Q: The target is the uncharacterized Saccharomyces cerevisiae protein YOR238W: MDEKVELILVPCHSIWKSSSHPSDNSVNLGQLPEYWHLAPFQYEGNDHLAFIKHGLTAIKLLLQRFDTATVIFSGSQTKKEAGAISEAQSYYFLFEKLIRYVMSNDNIDVPNFDNELRLLLKEVKNLLSSQNVNVDELFYGGSITTEEFSLDSFDNLIYSIYRFEEVNKKFPQKITIIGFAFKMPRFISCHAKAIDYPQSNITYIGIDPKPANYNQTQLSKYYDDLVQMEDKNALSLFSSDWYATKDRLLTKKRSRNPFNRTAPYAQNIFCKENGKRIEGIEDDEEYFETKIKCKMPWSSPRQ

The starting binder is a nanobody: QLQLVESGGGLVQAGGSLRLSCTASGSNYAMGWFRQGPGKEREFVAYISNSGDRTYYADSVKGRFTISRDNAKNTLYLQMNSLKSEDTAVYYCAAANPSSNRVLSVWGKGTRVTVSS

A model of the two together, with the target as the first chain:
């Protein structure tokens, strides 16, 4: 009897356009940037390929830990132009399509996948074959699901913890987050600490974007800029606004909810009884010491 | 709140040139141009980094279009040369913060470019 103890969390970053049709008889597997709702800078980094690497890495880990892990794609209906589809649901659809594709085809060299992604896809295919995996059981049997209400990275963590409990009837004892490497400090040094999640029980696997045709100097500048902008626009803000309830982060969060979605996690202390988020926490240290520290279902016992 | 205002669109004959401008009400954003042709989805045209030292172009416009910016004036430019009828579209200026986990893209209202044969 399987006992689910590990949350494998994939924060989502865009919406895949399942209805986009290639003009050249190829199949849409998310390999082209036009198959996604991308912001301008995401074209430089080939970010869409990193999204696929994140999800395939999560599925690879699930196949190696099938008895004990649940994969959660996390992301809301964040793009008005995409309609009422969440980032998480679009990832779920894409990865089901991609897994069925590799099980139905001997040749899985997908055009426009880079070498790292091609290798990862082959590894996943080999695991699927060697374990005689039933794809319907993988996707519809409760091992892969979605969290569709997150509006920022703090939500990705806390809402996915509650979603895991919703589906498995217990809180995760271990969390593995798979996302951009440059975002690791905000998840580990800010979010996990802010909710009192034990540091020894959370792991981050980072896979950064990879610009095509850059020399080493251009690559170094690209990655340095990512780290500097992460520090300026996210990490430093979360360091002084742990729960994203204040001016700048709250304004960004509100702008990501064009369909006015309300999270259904009634036991989540960061949501009010009507599903609205807590706002305006004035003193984060006091709030943590009085409401959070040693008081969460996942907290370590007081010494 | 960031506001983006495009200008410079108009009617031009094939082979001609136009220069589009986009003035931002703030600074420190990566910026780009998108376009939407008749009956088509909005498509990427060009991107320029916040500092202006990196650019990226859609294949359909490489060699013909040049993106640039003047950070002192918070203004983004698109120089369009050797225009073709398939370049006919509404051109949108966009800005985004690259470090956001949920990328917020702010869009202008667009400026129309019509390329006649």
């Amino acid at each position: 009897m399987d006992e689910k103890v590990e949350l494998i969390l994939v924060p989502c970053h865009s919406i895949w356009k399942s209805s986009s049709h290639p003009s050249d008889n190829s199949v849409n597997l998310g390999q082209l940037p036009e198959y996604w709702h991308l912001a301008p800078f995401q074209y430089e980094g080939n970010d869409h390929l990193a999204f696929i690497k994140h999800g395939l890495t999560a599925i690879k880990l699930l196949l190696q830990r099938f008895d004990t892990a649940t994969v959660i794609f996390s992301g809301s209906q964040t793009k008005k132009e995409a309609g009422a589809i969440s980032e998480a649901q679009s990832y779920y659809f894409l990865f089901e399509k991609l897994i069925r594709y590799v099980m139905s085809n001997d040749n899985i060299d997908v055009p426009n996948f880079d070498n790292e992604l091609r290798l990862l896809l082959k590894e996943v295919k080999n695991l699927l074959s060697s374990q005689n995996v039933n794809v319907d059981e993988l996707f519809y049997g409760g091992s892969i699901t979605t969290e569709e209400f997150s509006l920022d990275s703090f939500d990705n963590l806390i809402y996915s913890i509650y979603r895991f409990e919703e589906v498995n009837k217990k809180f995760p004892q271990k969390i593995t987050i798979i996302g951009f490497a440059f975002k690791m400090p905000r998840f580990i040094s800010c979010h996990a600490k802010a909710i009192d999640y034990p540091q020894s029980n959370i792991t981050y696997i980072g896979i950064d974007p990879k610009p095509a045709n850059y020399n080493q100097t251009q690559l170094s500048k690209y990655y340095d800029d990512l780290v500097q902008m992460e520090d300026k626009n996210a990490l430093s803000l979360f360091s002084s606004d742990w729960y994203a309830t204040k001016d700048r982060l709250l304004t960004k969060k509100r702008s990501r909810n064009p369909f006015n979605r309300t999270a259904p996690y009634a036991q989540n202390i960061f949501c009010k009884e009507n599903g609205k988020r807590i706002e305006g926490i004035e003193d984060d240290e006091e709030y943590f010491e009085t409401k959070i520290k040693c008081k969460m279902p996942w907290s370590s016992p007081r010494q | 709140q960031l506001q983006l205002v495009e200008s410079g669109g108009g009617l031009v004959q094939a082979g001609g040139s136009l220069r589009l401008s986009c003035t931002a009400s703030g600074s420190n954003y990566a910026m780009g141009w998108f376009r939407q042709g008749p009956g088509k989805e909005r498509e990427f045209v060009a991107y320029i980094s916040n500092s202006g030292d990196r650019t990226y172009y859609a294949d359909s416009v490489k060699g013909r279009f040049t993106i640039s910016r003047d950070n002192a004036k918070n203004t983004l430019y698109l120089q369009m040369n050797s225009l073709k009828s398939e370049d006919t579209a509404v051109y949108y200026c966009a800005a985004a913060n690259p470090s956001s986990n949920r990328v917020l893209s702010v869009w202008g209202k667009g400026t129309r470019v019509t390329v006649s044969s």

How does it sit?

A: All structures and outcomes here are computed predictions, not measurements. Numbering runs sequentially along each chain, with no antibody scheme.

Binder F34, F44, Y47 and Y56 cover a helical patch made of target P40, F41, Y43 and E44. Binder R54 forms salt bridges with target E44 and D225, and binder E41 with target K17. The binder loop from N97 to L104 reaches target R186, M229, N233 and R256.

Q: What does R102->Y do in the first trial?

A: Binder R102 pairs with target E87, touches T78 and R256, and hydrogen-bonds to the backbone of C12 and S74. The swap leaves predicted binding about unchanged. Tyrosine keeps the S74 bond and adds one to target N156, perhaps offsetting the lost salt bridge. The start remains the running best.

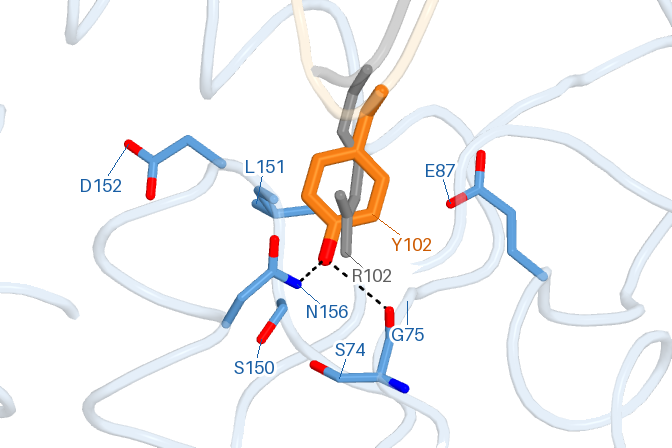
R102->Y near target S74, E87 and N156, with the old side chain gray, the new one orange and target residues blue. The close-ups each come from a single predicted structure, whose polar contacts are dashed; the discussion ignores those that don't recur across predictions.

Q: What about N97->S?

A: Binder N97 hydrogen-bonds to target N233. The prediction comes out about level, so the swap is dropped. Serine finds no stable contact and the binder shifts, suggesting that the original bond is dispensable.

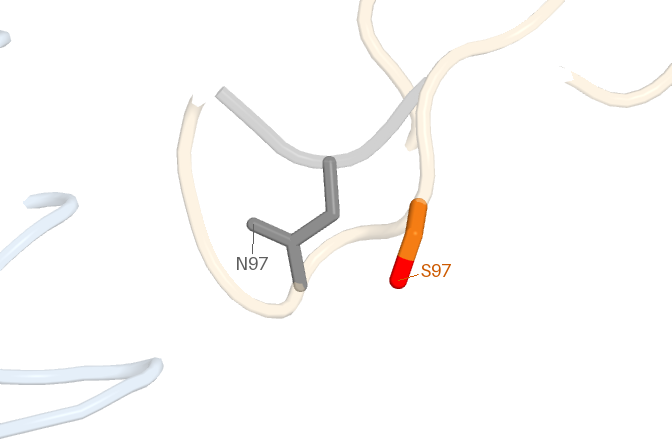
N97->S, with the old binder overlaid on the new pose and no target residue near enough to draw.

Q: And R102->E?

A: This replaces the same arginine that pairs with target E87. It is predicted to boost binding and becomes the running best. Glutamate lies against target D152 and R256, keeping a backbone hydrogen bond to the latter. An acid may suit the nearby target arginines, though no new salt bridge accounts for the gain.

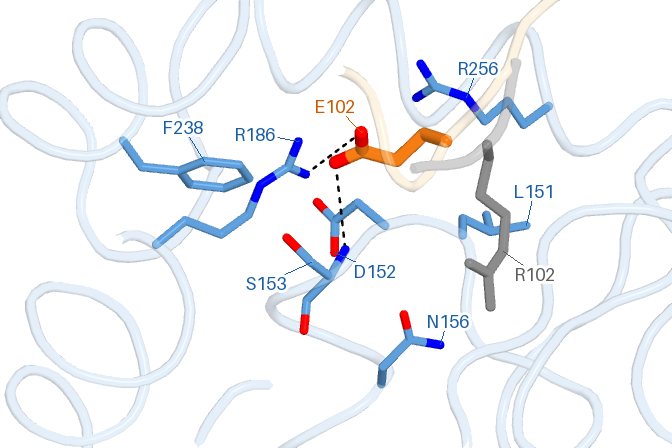
R102->E among target D152, R186 and R256.

Q: How does P98->V fare?

A: Binder P98 rests on target F41 and M229. Predicted binding hardly moves, and proline stays. Valine touches both and adds a backbone hydrogen bond to target N233, so either compact nonpolar residue seems to serve.

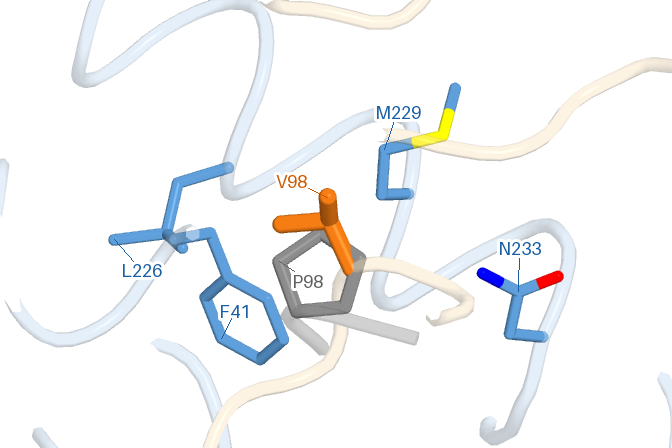
P98->V beside target F41, M229 and N233.

Q: What happens with N101->S?

A: Binder N101 touches target S153 and hydrogen-bonds to N156 and K183. The variant roughly ties in the prediction and is set aside. In a shifted pose, serine keeps the K183 bond and meets target F41 and Q42, apparently an even trade.

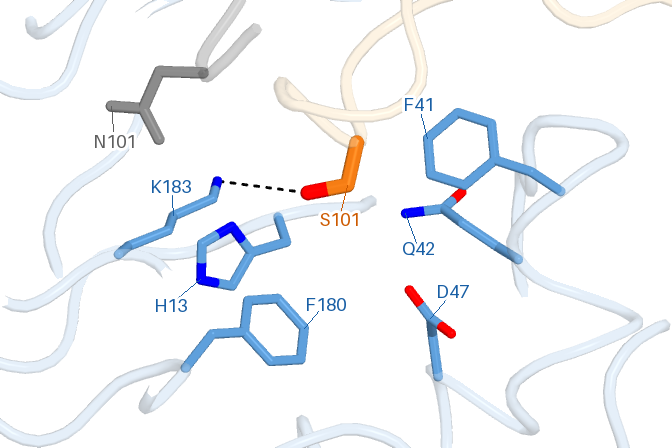
N101->S near target F41, Q42 and K183, with the old binder overlaid on the new pose.

Q: And N101->E?

A: Again the asparagine's partners are target S153, N156 and K183. This swap comes out ahead in the prediction and joins the running best. Glutamate forms a salt bridge with target R186 and touches K252. Its charge probably complements this basic region as neutral asparagine and serine cannot.

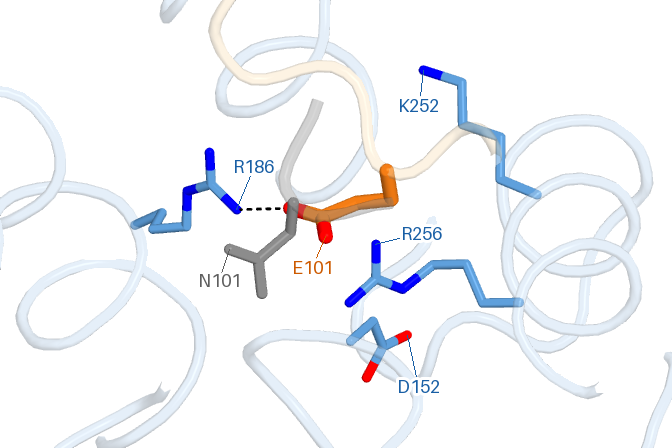
N101->E near target R186, K252 and R256, with the old binder overlaid on the new pose.

Q: What comes of N50->Y/N97->Q?

A: Binder N50 only grazes target M229, and binder N97 now just brushes target F41 and N233. The pair makes little predicted difference and is not kept. Tyrosine lies on M229 and hydrogen-bonds to target K232, while glutamine bonds to target K252. Such bonds may barely repay the cost of displacing water.

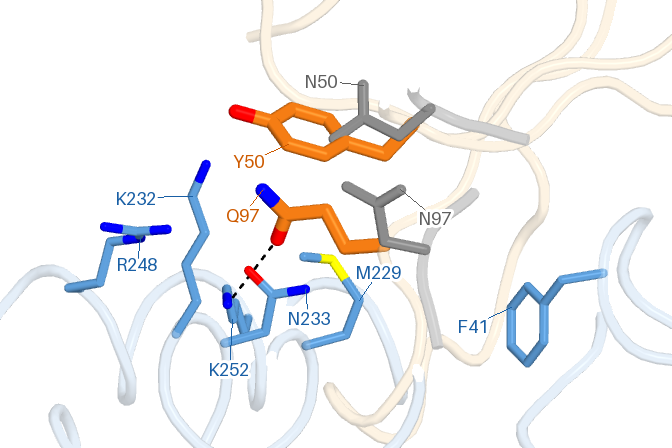
N50->Y/N97->Q with target M229, K232, N233 and K252.

Q: What about N28->H/R54->V?

A: Binder N28 has marginal contact with target K232, while binder R54 bridges target E44 and D225 and leans on Y222. This trial is predicted to diminish binding greatly. No reliable pose emerges, so new contacts cannot be described. Losing the salt bridges is a plausible cause, but neither swap is tested alone.

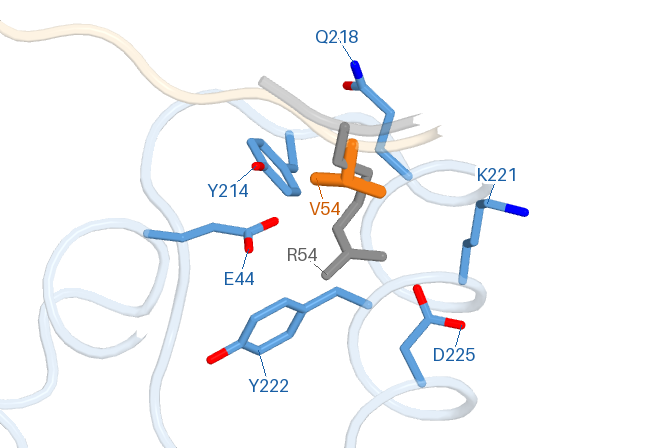
R54->V near target E44, Y222 and D225.

Q: And N28->Y/Y47->L?

A: Binder N28 skims target K232, and binder Y47 covers target P40, F41 and E44. The pair comes out far behind in the prediction. Leucine touches the same residues, but the new tyrosine has no settled partner and the binder moves. Either losing the ring at 47 or adding bulk at 28 could be responsible.

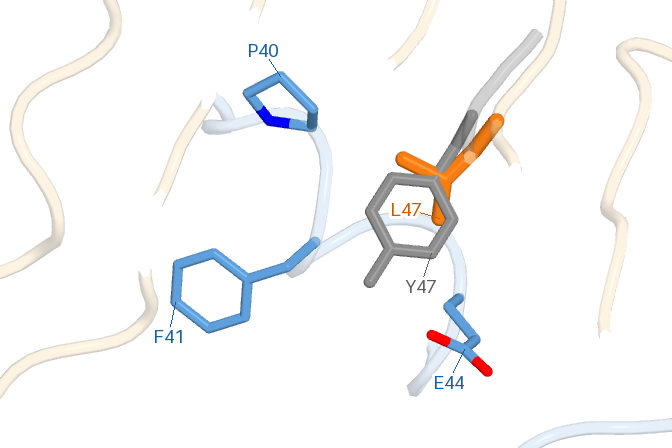
Y47->L against target P40, F41 and E44.

Q: How does N28->D/S105->Q do?

A: Binder N28 and S105 scarcely reach target K232 and E81, respectively. The swaps are predicted to boost binding slightly, and both enter the running best. Aspartate forms a salt bridge with K232, and glutamine settles against target A39. Either contact could supply the small gain.

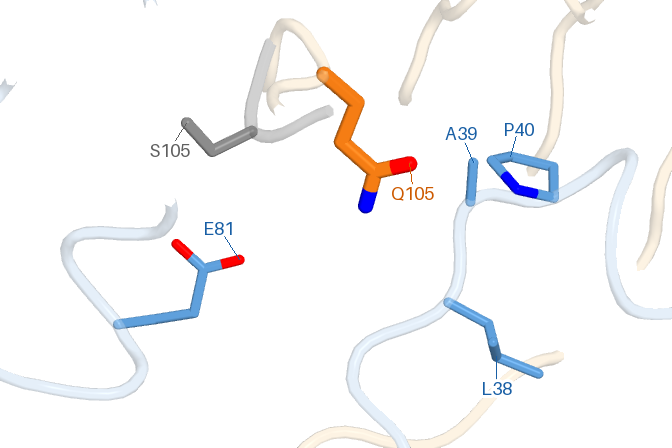
S105->Q beside target L38, A39, P40 and E81.

Q: What does S99->V/E102->W do?

A: Binder S99 hydrogen-bonds to target E230 and, through its backbone, to target R186. Binder E102 by now has no persistent contact. The variant comes out behind in the prediction. Valine meets target F182, L226, M229 and E230, and tryptophan meets target L237, L249, K252 and R256. The added packing may not make up for crowding, or for removing an acid near basic residues.

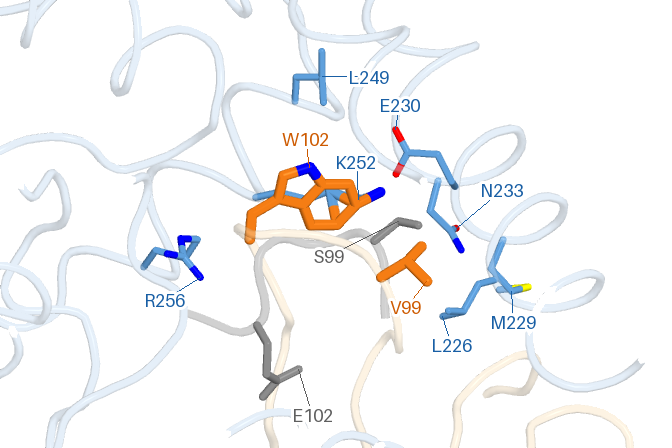
S99->V/E102->W among target L226, M229, E230, L249, K252 and R256.

Q: And G32->I/S99->T?

A: Binder G32 lightly touches target P40, while binder S99 bonds to target R186 and E230. The prediction puts this pair far behind. Isoleucine presses on P40 and threonine on target M229 and E230, but the pose changes and binder E41 loses its salt bridge with target K17. Either branched side chain may be too bulky for its site.

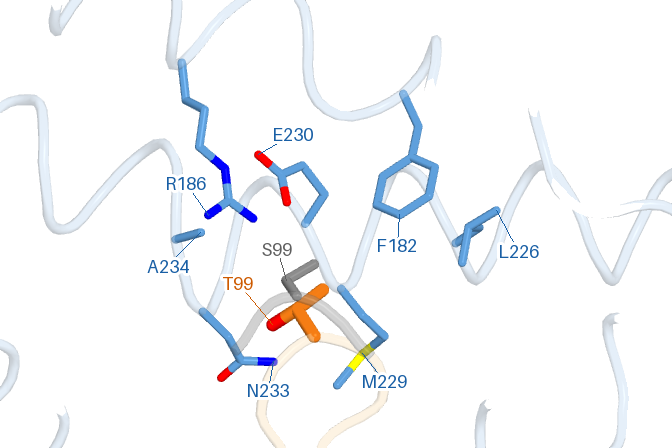
S99->T near target F182, R186, M229 and E230.

Q: What happens with Y47->W/N97->T?

A: Binder Y47 sits on target P40, F41 and E44, and binder N97 grazes target F41 and N233. Together the swaps are predicted to diminish binding sharply. Tryptophan keeps P40 and F41 but loses E44, threonine hardly reaches F41, and the binder shifts. Since position 97 tolerates other swaps, the larger ring is the likelier cause, though it is not isolated.

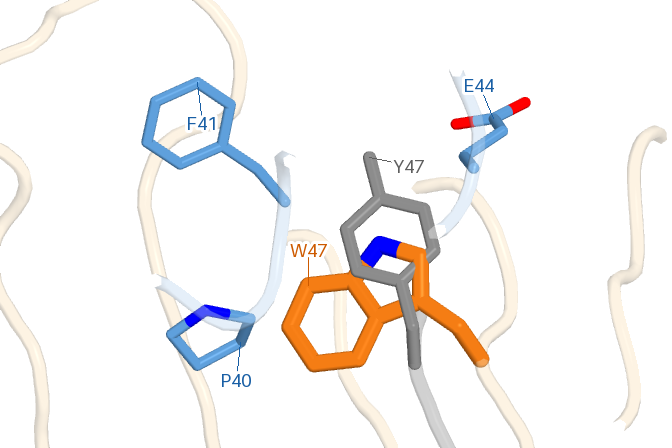
Y47->W against target P40, F41 and E44.

Q: What about N97->Q/S99->A?

A: Binder N97 brushes target F41 and N233, and binder S99 bonds to target E230 and R186. This pair comes out ahead in the prediction and becomes the running best. Glutamine touches N233 and hydrogen-bonds to target K252. Alanine keeps the backbone bond to R186 and nestles against target F182, M229 and E230. A small nonpolar group may fit well here, but the credit cannot be divided between the swaps.

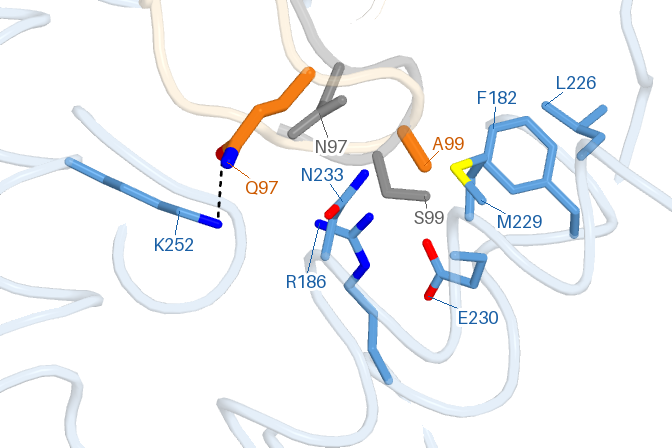
N97->Q/S99->A among target F182, R186, M229, N233 and K252.

Q: Which design is best overall?

A: The one carrying N28->D/N97->Q/S99->A/N101->E/R102->E/S105->Q comes out far ahead of the start in the prediction, with a confidently modelled interface: QLQLVESGGGLVQAGGSLRLSCTASGSDYAMGWFRQGPGKEREFVAYISNSGDRTYYADSVKGRFTISRDNAKNTLYLQMNSLKSEDTAVYYCAAAQPASEEVLQVWGKGTRVTVSS

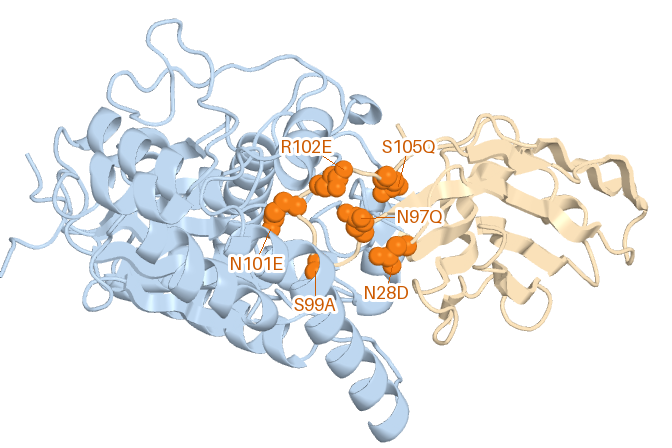
The whole final complex, with the target pale blue, the binder pale orange and side chains that differ from the start as orange spheres.

Q: What does this target want from a binder?

A: The predictions favor aromatic binder residues at 34, 44, 47 and 56 over the target's P40 to E44 patch. Around them, charges match: binder R54 with target E44 and D225, binder E41 with target K17, and binder D28 with target K232.

In the binder's long loop, they favor acids at 101 and 102, facing target K183, R186, K252 and R256. They also favor a compact nonpolar residue at 98 and, judging from paired swaps, alanine at 99 and glutamines at 97 and 105.

The changes to avoid, also seen only in pairs, are replacing binder Y47 or R54, branching at 32 or 99, rings at 28 and tryptophan at 102. Extra contact alone does not reliably boost predicted binding.